Interviewer: The target's only tryptophan sits in a helix at the binding site. The target is an HNH endonuclease signature motif containing protein from uncultured Cellulosilyticum sp., and the binder is a 79-residue minibinder.

Target: MDYKECYGCRKMMPKSNKGCYCPECRGSITESKKQYSVKAETEKVYKSDQWRRTKEEALKRSHYMCEVCEHMGIVKRADAVHHIIKVADGNNSTHFDLNNLVCVCDKHHRKIEGLNKNELIGYLSDLLG

Starting binder: QEYEYFPEDEEYREYYARYYREYRPDYRELRRSFREAKARLLRRLLNVAKSDGGSKSEESRRLSRRLERMLERDLREMQ

In silico complex, binder last:
């Protein structure tokens, strides 16, 4: 009776294994818990009073215009305030730093919303180039 | 998701409408204003590229050097 079944994958594992999950399934569960925690912390940032004030300051700085369109000589309404270092990747010193924010129209927002920090900086520098 | 999107806020729409009524572009002033805004955005991108653990990567260093050159060029052209 030296083995027991993993609750996740049903593979046999040594009874000396801690808990009911093999190392592979335990790692997957831990990763899922980390992702959920990051999402919850991100929601806290966007619901905060500090974010409300920071967002308004960023929009006023840009005169409520898309800063990418503005650099191309086009006057276009801003539709989003976007973090260069994403909330999930940053901390309170980046979440509320006006230098970490760019205001963008819907068109440019859709083009940048999946990019990480370096991809975003690269994309914007290409446009500005 | 990793950003805040708010296209239909009533206060935003009122501010935006008021801004457009008052804002009247002059092409020469508009181009000068855009160059200044571009320089400010380039400085923000440069500051972020250099500011933390991201500055350790070779990609971050290359981006920083590129942004520095772009900023220097654009500032000379505004003189």
């Amino acid at each position: 009776m030296d083995y027991k079944e993993c609750y996740g994958c049903r593979k046999m594992m040594p009874k000396s294994n801690k808990g009911c999950y093999c190392p592979e399934c335990r790692g997957s569960i831990t990763e899922s818990k980390k992702q959920y925690s990051v999402k919850a912390e991100t929601e806290k940032v966007y619901k905060s009073d500090q974010w409300r004030r920071t967002k308004e300051e960023a929009l006023k700085r840009s005169h409520y215009m898309c800063e990418v369109c503005e650099h191309m000589g086009i006057v276009k309404r801003a539709d989003a305030v976007h973090h260069i270092i994403k909330v999930a990747d940053g901390n309170n010193s980046t979440h509320f730093d006006l230098n970490n924010l760019v205001c963008v129209c819907d068109k440019h927002h859709r083009k940048i919303e999946g990019l990480n920090k370096n991809e975003l900086i690269g994309y914007l520098s290409d446009l500005l180039g | 998701q990793e950003y805040e999107y708010f296209p239909e806020d009533e206060e935003y729409r009122e501010y935006y409408a008021r801004y457009y009524r008052e804002y009247r572009p002059d092409y020469r002033e508009l181009r000068r204003s855009f160059r200044e805004a571009k320089a400010r955005l380039l400085r923000r991108l440069l500051n972020v590229a250099k500011s933390d653990g991201g500055s350790k990567s070779e990609e971050s260093r290359r981006l920083s050097r590129r942004l520095e050159r772009m900023l220097e060029r654009d500032l000379r052209e505004m003189q």

Designer: All structures and outcomes here are computed from a model of the interface, not measured. Mutations are in the binder, and the partners they touch belong to the target. Each trial is compared with the running best, initially the starting binder.

Interviewer: First come Phe34Met and Leu67Ala. Phe34 rests on the target's Glu70 and Gly73, while Leu67 grazes Ile121 and Ser125. What is the expected affinity change?

Designer: A large decrease. Met34 moves toward His71 and Met72, and Ala67 has no stable partner. Leu67 contributes little directly, so it may support the binder's own fold.

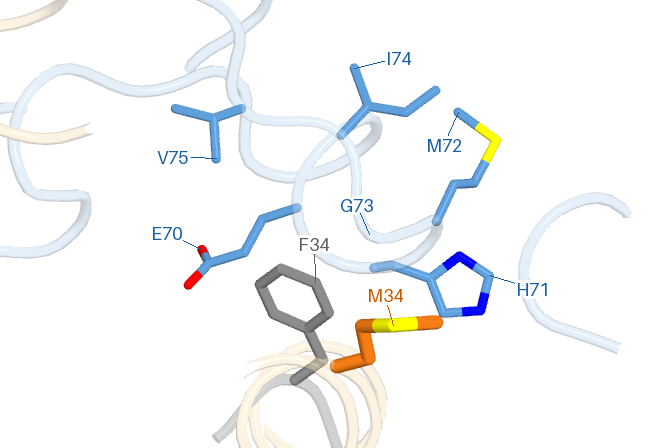
Phe34Met near the target's Glu70 to Val75, with the old side chain gray, the new one orange and target residues blue. Here and below, any dashes link polar atoms that lie close in one sampled model; some don't hold up in repeat predictions, and the text doesn't count them.

Interviewer: Next are Tyr5Phe, Tyr12Val, Lys38Phe and Arg66Lys. The old residues hydrogen-bond to Asp106, the Ala78 backbone, the Leu128 backbone and Ser125, respectively. Beneficial, detrimental or neutral?

Designer: Detrimental, as predicted. Lys66 keeps its bond and a salt bridge to Asp126, but the other replacements cannot make the old side-chain hydrogen bonds, which may be the cost.

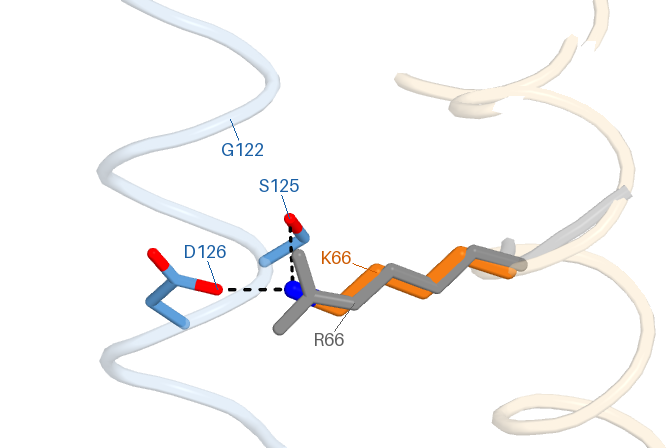
Arg66Lys beside the target's Ser125 and Asp126.

Interviewer: Take Gln1Leu, Tyr5Phe, Asp52Ser and Arg66Asn. Gln1 skims Tyr46, Tyr5 bonds to Asp106, and Asp52 and Arg66 form salt bridges with Lys117 and Asp126. Does this match the running best?

Designer: Yes, it is predicted roughly to match it. Ser52 hydrogen-bonds to Lys117, Phe5 disengages and Asn66 only brushes Ser125. Those salt bridges seem dispensable, though a new one between binder Glu8 and target Arg77 may compensate.

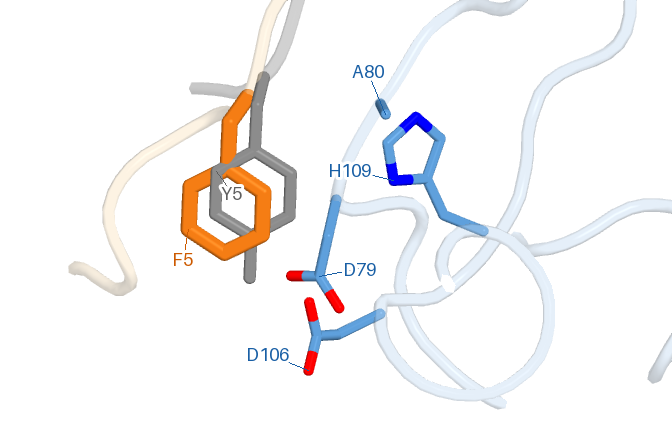
Tyr5Phe near the target's Asp79 and Asp106.

Interviewer: Now Tyr12Glu, Leu41Trp, Ser57Arg and Met70Arg. Tyr12 lies against Tyr64 and Arg77, Leu41 and Met70 against Leu128, and Ser57 grazes Asn118. What happens to complex formation?

Designer: It is predicted to be disfavoured. Trp41 reaches further, to Glu67, His71, Val102 and Leu124, and Arg70 pairs with Asp126. Perhaps that cannot offset Glu12 withdrawing and position 70 losing its nonpolar contact with Leu128.

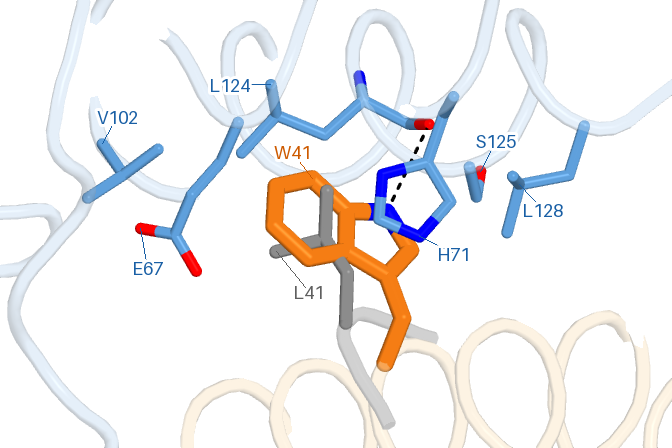
Leu41Trp among the target's His71, Val102, Leu124 and Leu128.

Interviewer: Tyr12Gly removes the ring lying on Tyr64 and Arg77, and Glu59Gln neutralises a helix 3 residue touching Asn118. Does the binder hold on as well?

Designer: About as well, the model says. Gly12 loses those contacts, while Gln59 hydrogen-bonds to Asn118. Tyr12 therefore looks replaceable.

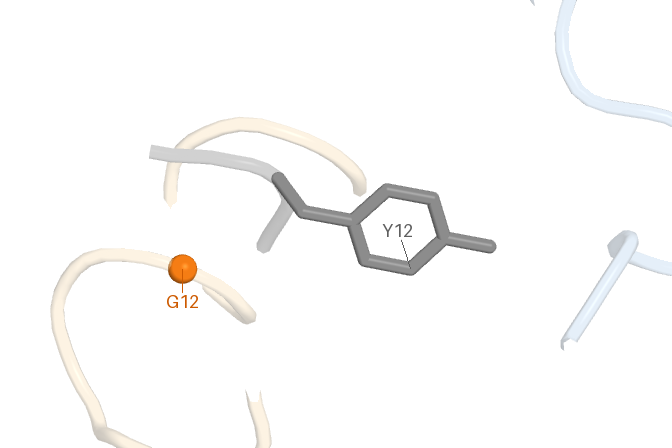
Tyr12Gly, with the old binder laid onto the new pose and no target residue close enough to draw.

Interviewer: Consider Phe6Trp and Leu67Phe. Phe6, in the N-terminal loop, nestles among Lys55, Leu59, Ala80 and Val81, and Leu67 skims Ile121. Could these cost some grip?

Designer: Yes, the predicted grip loosens greatly, and the model cannot place the binder reliably. Either larger ring might crowd its surroundings, but there are no dependable contacts to judge by.

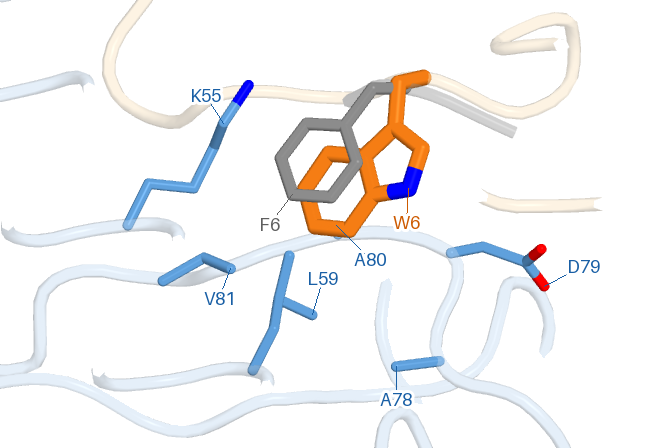
Phe6Trp near the target's Lys55, Leu59 and Val81.

Interviewer: Next come Tyr5Phe, Phe34Tyr, Leu41Val and Ala49Leu. Tyr5 bonds to Asp106, Phe34 covers Glu70, Leu41 meets Leu128, and Ala49 grazes Ile121. How should affinity change?

Designer: It is expected to fall. Phe5 touches Asp79, Val41 keeps Leu128, and Tyr34 mostly lifts away. Leu49 reaches Ile121 while the binder's Leu63 leaves it, so extra bulk may simply displace existing packing.

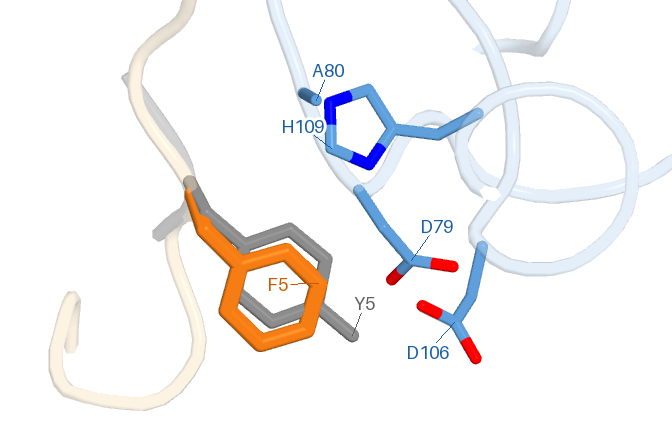
Tyr5Phe beside the target's Asp79, Asp106 and His109.

Interviewer: What label fits Tyr3Asp, Lys38His, Ala49Ile and Leu63Ile? Tyr3 lies on His82 and His109 and bonds to Glu113, Lys38 holds Leu128, Ala49 skims Ile121, and Leu63 sits against it.

Designer: The prediction is detrimental. Asp3 hydrogen-bonds to both histidines but loses Glu113, and His38 preserves the old contacts. Again position 49 gains Ile121 as position 63 retreats, apparently a poor exchange.

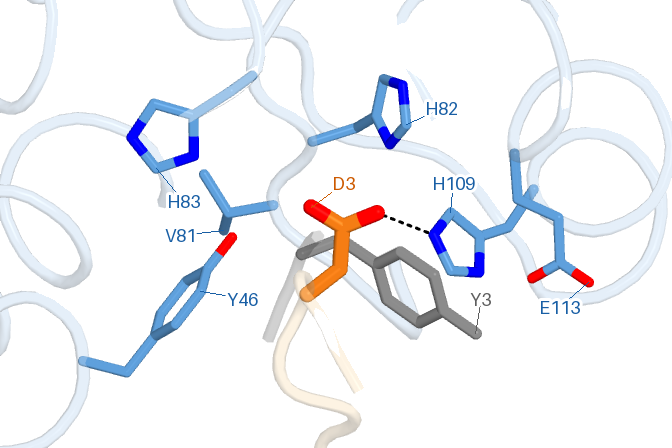
Tyr3Asp near the target's His82, His109 and Glu113.

Interviewer: In helix 1, Tyr16Arg and Tyr19His replace rings touching Tyr64 and Arg77, and His63 and Met65, respectively. Is this at least as good as the running best?

Designer: It is predicted to be about level. Arg16 sits against the like-charged Arg77, and His19 disengages. These rings probably contribute little.

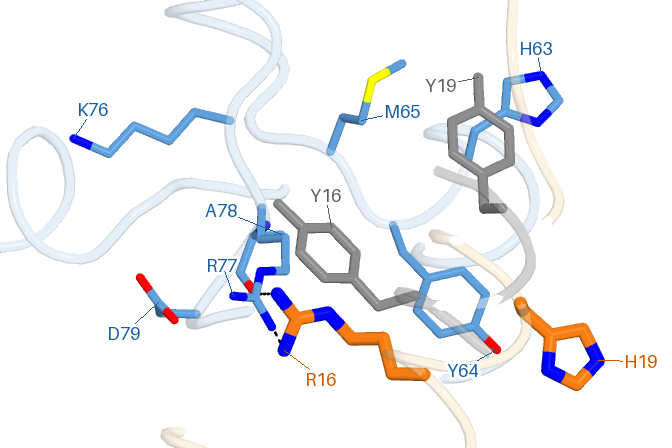
Tyr16Arg and Tyr19His near the target's His63, Tyr64 and Arg77.

Interviewer: Try Tyr3Phe, Tyr5Phe, Tyr12Gln and Phe34Leu. The tyrosines bond to Glu113, Asp106 and the Ala78 backbone, and Phe34 covers Glu70 and Gly73. What about complex formation?

Designer: It is predicted to be essentially unaffected. The binder shifts, all three former tyrosine positions let go, and Leu34 retains Gly73. That suggests the main hold lies elsewhere. The starting binder remains the running best.

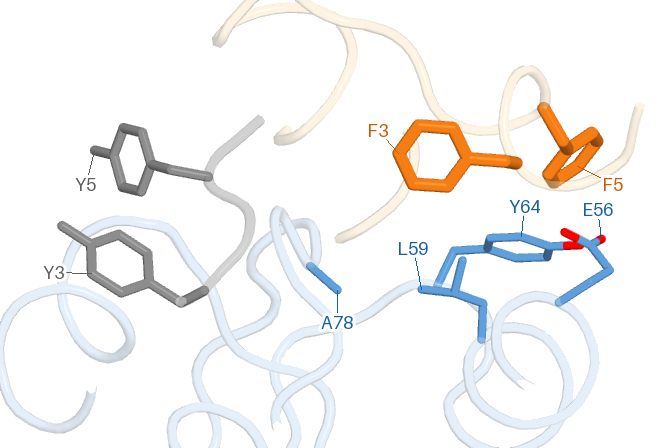
Tyr3Phe and Tyr5Phe near the target's Leu59 and Tyr64, with the old binder laid onto the new pose.

Interviewer: Now Tyr19Arg and Ala37Arg. Tyr19 touches His63 and Met65, and Ala37, in helix 2, touches Glu70. Does this hold the target as well?

Designer: Better, in the prediction, and it becomes the running best. In a shifted pose, Arg37 forms a salt bridge with Glu70. Arg19 forms one with Glu56 and bonds to Tyr64, despite nearby Lys60. Long positive side chains plausibly suit these acidic spots, though neither mutation can be credited alone.

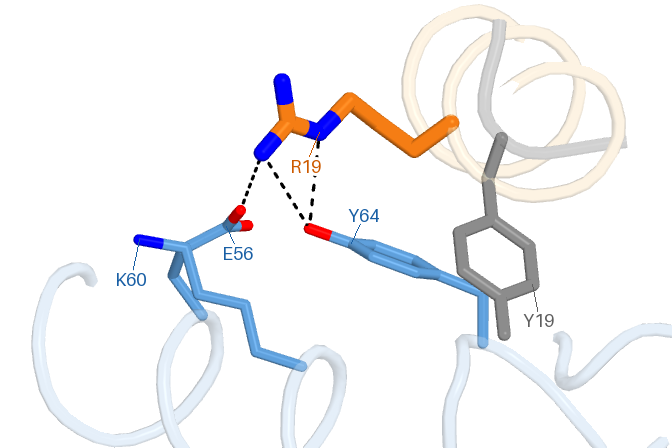
Tyr19Arg near the target's Glu56, Lys60 and Tyr64, with the old binder laid onto the new pose.

Interviewer: On that design come Tyr15Gly, Arg24Met, Ser60Thr and Leu63Lys. Tyr15 bonds to Glu56, Arg24 is free, Ser60 bonds to Asn118, and Leu63 meets Asn118 and Ile121. Could the grip suffer?

Designer: Yes, the modelled grip loosens sharply. The pose moves, Met24 finds Val75, Gly15 detaches, and Thr60 and Lys63 only brush Asn118. A charge is probably a poor substitute for leucine against nonpolar Ile121.

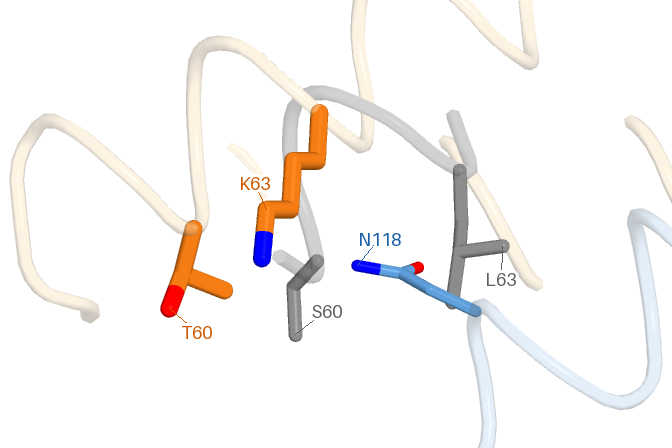
Leu63Lys and Ser60Thr near the target's Asn118, with the old binder laid onto the new pose.

Interviewer: Next, Val48Ala and Ser55Ala. Val48 sits among Ile84, Ile85, Asn100, Lys117 and Ile121, while Ser55 has no stable partner. What affinity change is expected?

Designer: None to speak of. Ala48 keeps both Ile84 and Ile85, and its backbone bonds to Lys117, while Ala55 stays free. A small side chain seems sufficient at 48.

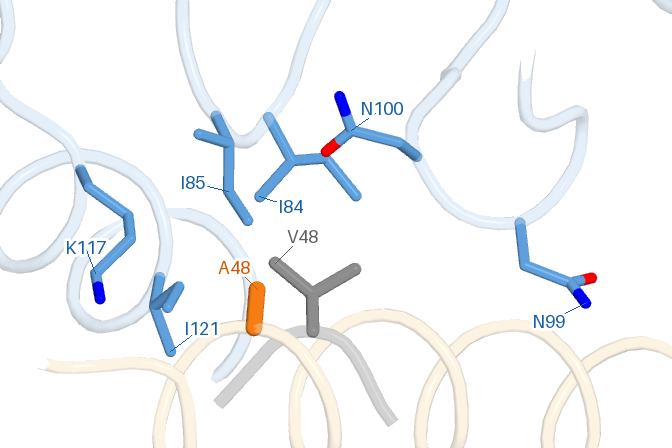
Val48Ala among the target's Ile84, Ile85 and Lys117.

Interviewer: How would you label Glu8Asn with Arg37Lys? Glu8 grazes Tyr46, Trp51 and Lys55, and Arg37 pairs with Glu70.

Designer: Detrimental, by the prediction. Asn8 detaches, yet Lys37 keeps the salt bridge. The binder's Arg13 and Tyr15 lose their bonds to Asp106 and Glu56, but the contacts offer no clear cause.

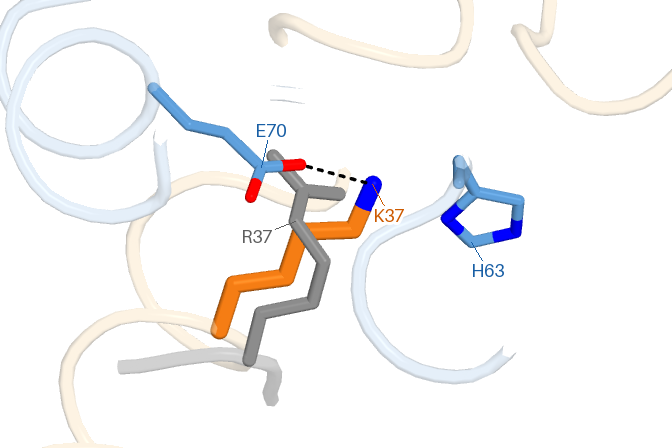
Arg37Lys near the target's His63 and Glu70.

Interviewer: Take Tyr3Phe, Tyr5Phe, Glu8Asp and Arg44Tyr. Both tyrosines are now free, Glu8 skims Trp51, and Arg44, beside Arg61, binds Glu67 and the Leu101 backbone. Does this meet the running best's standard?

Designer: No, it is predicted to fall short. The binder shifts, Phe5 finds Leu59, and Tyr44 turns toward Ile84, Asn99 and Asn100. Losing the salt bridge to Glu67 is a likely cost.

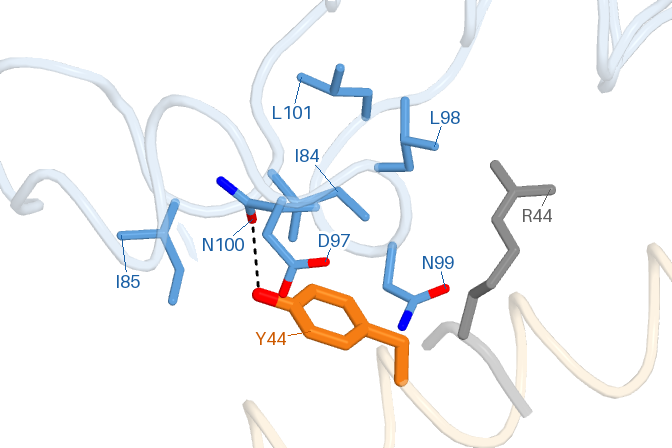
Arg44Tyr near the target's Ile84, Asn99 and Asn100.

Interviewer: Now Tyr15Asp, Ser33Tyr, Val48Ala and Gly53Pro. Tyr15 bonds to Glu56, Val48 sits by Ile84 and Ile85, and Ser33 and Gly53 have no stable partners. How does complex formation respond?

Designer: It is predicted to be favoured, making this the running best. The pose shifts and Asp15 detaches, but Tyr33 bonds to His63 and Arg37 to the Arg61 backbone. Pro53 rests on Asp89, and the backbones of Ala48, Ser51 and Pro53 all bond to Lys117. Proline may stiffen that loop usefully, although the credit belongs to the set.

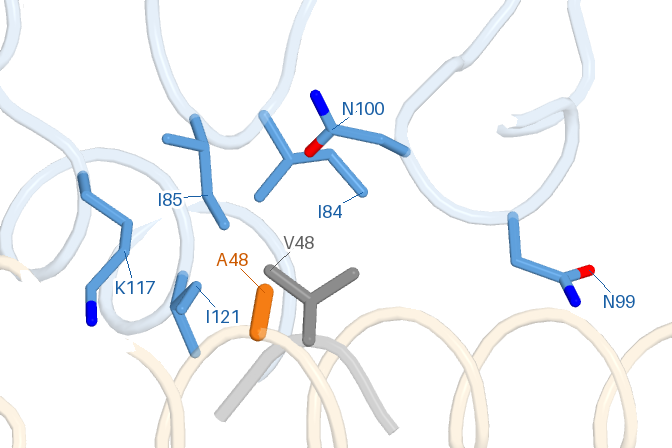
Val48Ala beside the target's Ile84 and Lys117.

Interviewer: From there, consider Phe6Glu and Arg37Pro. Phe6 now rests on Leu59, and Arg37 holds Glu70 and the Arg61 backbone. Does the binder hold as well?

Designer: No, it is modelled to hold less well. The pose moves, Glu6 goes to Tyr46, and Pro37 only grazes His71. Proline removes the salt bridge and may distort helix 2, whose Tyr33 also releases His63.

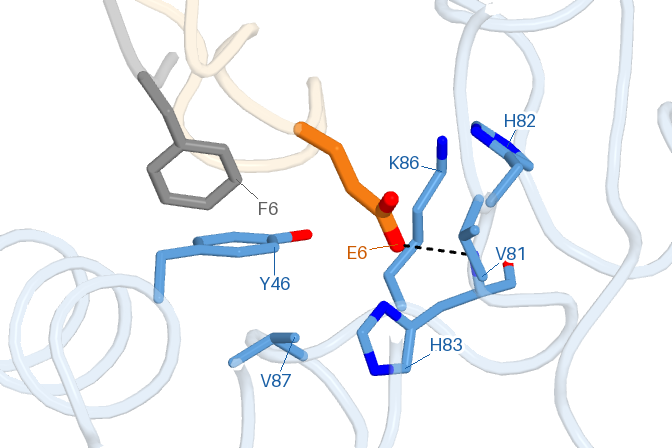
Phe6Glu near the target's Tyr46 and Val81, with the old binder laid onto the new pose.

Interviewer: Could Glu2Pro, Tyr5Leu, Arg21Gly and Arg37Gln cost some grip? Glu2's backbone bonds to Tyr46, Tyr5 touches Asp79, Arg21 is free, and Arg37 holds Glu70 and Arg61.

Designer: Yes, the predicted grip loosens. The binder shifts, and its Pro2 and Leu5 lose the old partners. Neutral Gln37 touches Glu70 without the salt bridge or the Arg61 bond, which may contribute.

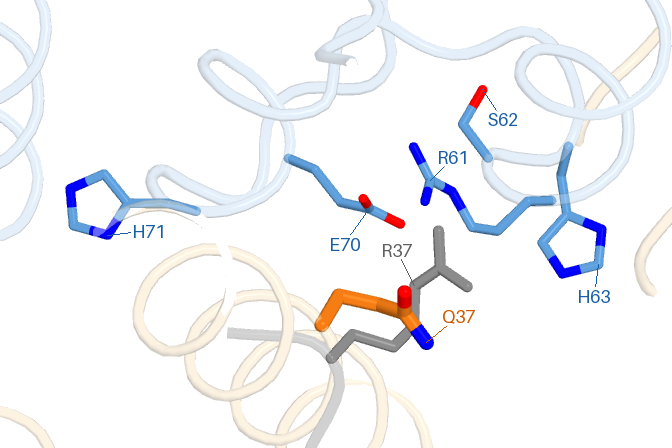
Arg37Gln near the target's Arg61, His63 and Glu70.

Interviewer: Which design is best overall?

Designer: The one carrying Tyr15Asp, Tyr19Arg, Ser33Tyr, Ala37Arg, Val48Ala and Gly53Pro. It is predicted to bind far better than the start, with a confidently modelled interface.

Final binder: QEYEYFPEDEEYREDYARRYREYRPDYRELRRYFRERKARLLRRLLNAAKSDPGSKSEESRRLSRRLERMLERDLREMQ

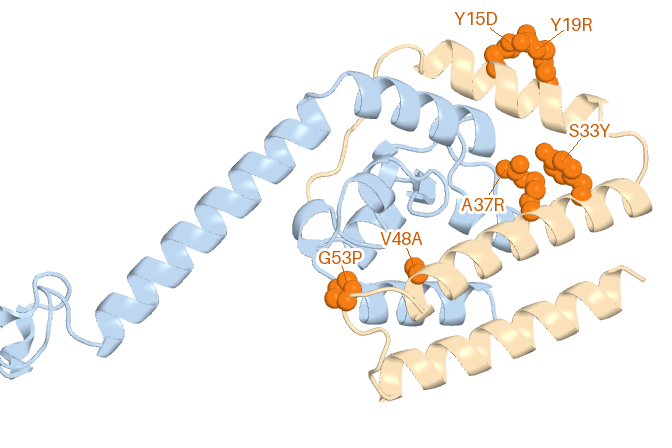
The final complex, target pale blue and binder pale orange, with side chains that differ from the start as orange spheres.

Interviewer: So what does this target want?

Designer: The predictions favor an interface carried mainly by helices 2 and 3. Binder Arg37 and Arg44 answer the target's Glu70 and Glu67, with Tyr33 reaching His63. Binder Leu41, Leu42, Leu45, Leu63 and Met70 cover the nonpolar patch of target Ile121, Leu124 and Leu128, with Lys38 bonding at its edge. Ala48 and Pro53 present backbone to the target's Lys117. In the N-terminal loop, Glu4 binds target Trp51 and Lys55 and Phe6 covers Leu59, while the tyrosines at 3, 5 and 12 look negotiable.

The predictions argue against replacing Phe6, Arg37, Leu41, Arg44, Leu63 or Leu67, or enlarging Ala49. Each of those changes comes with other mutations, so these cautions remain inferences.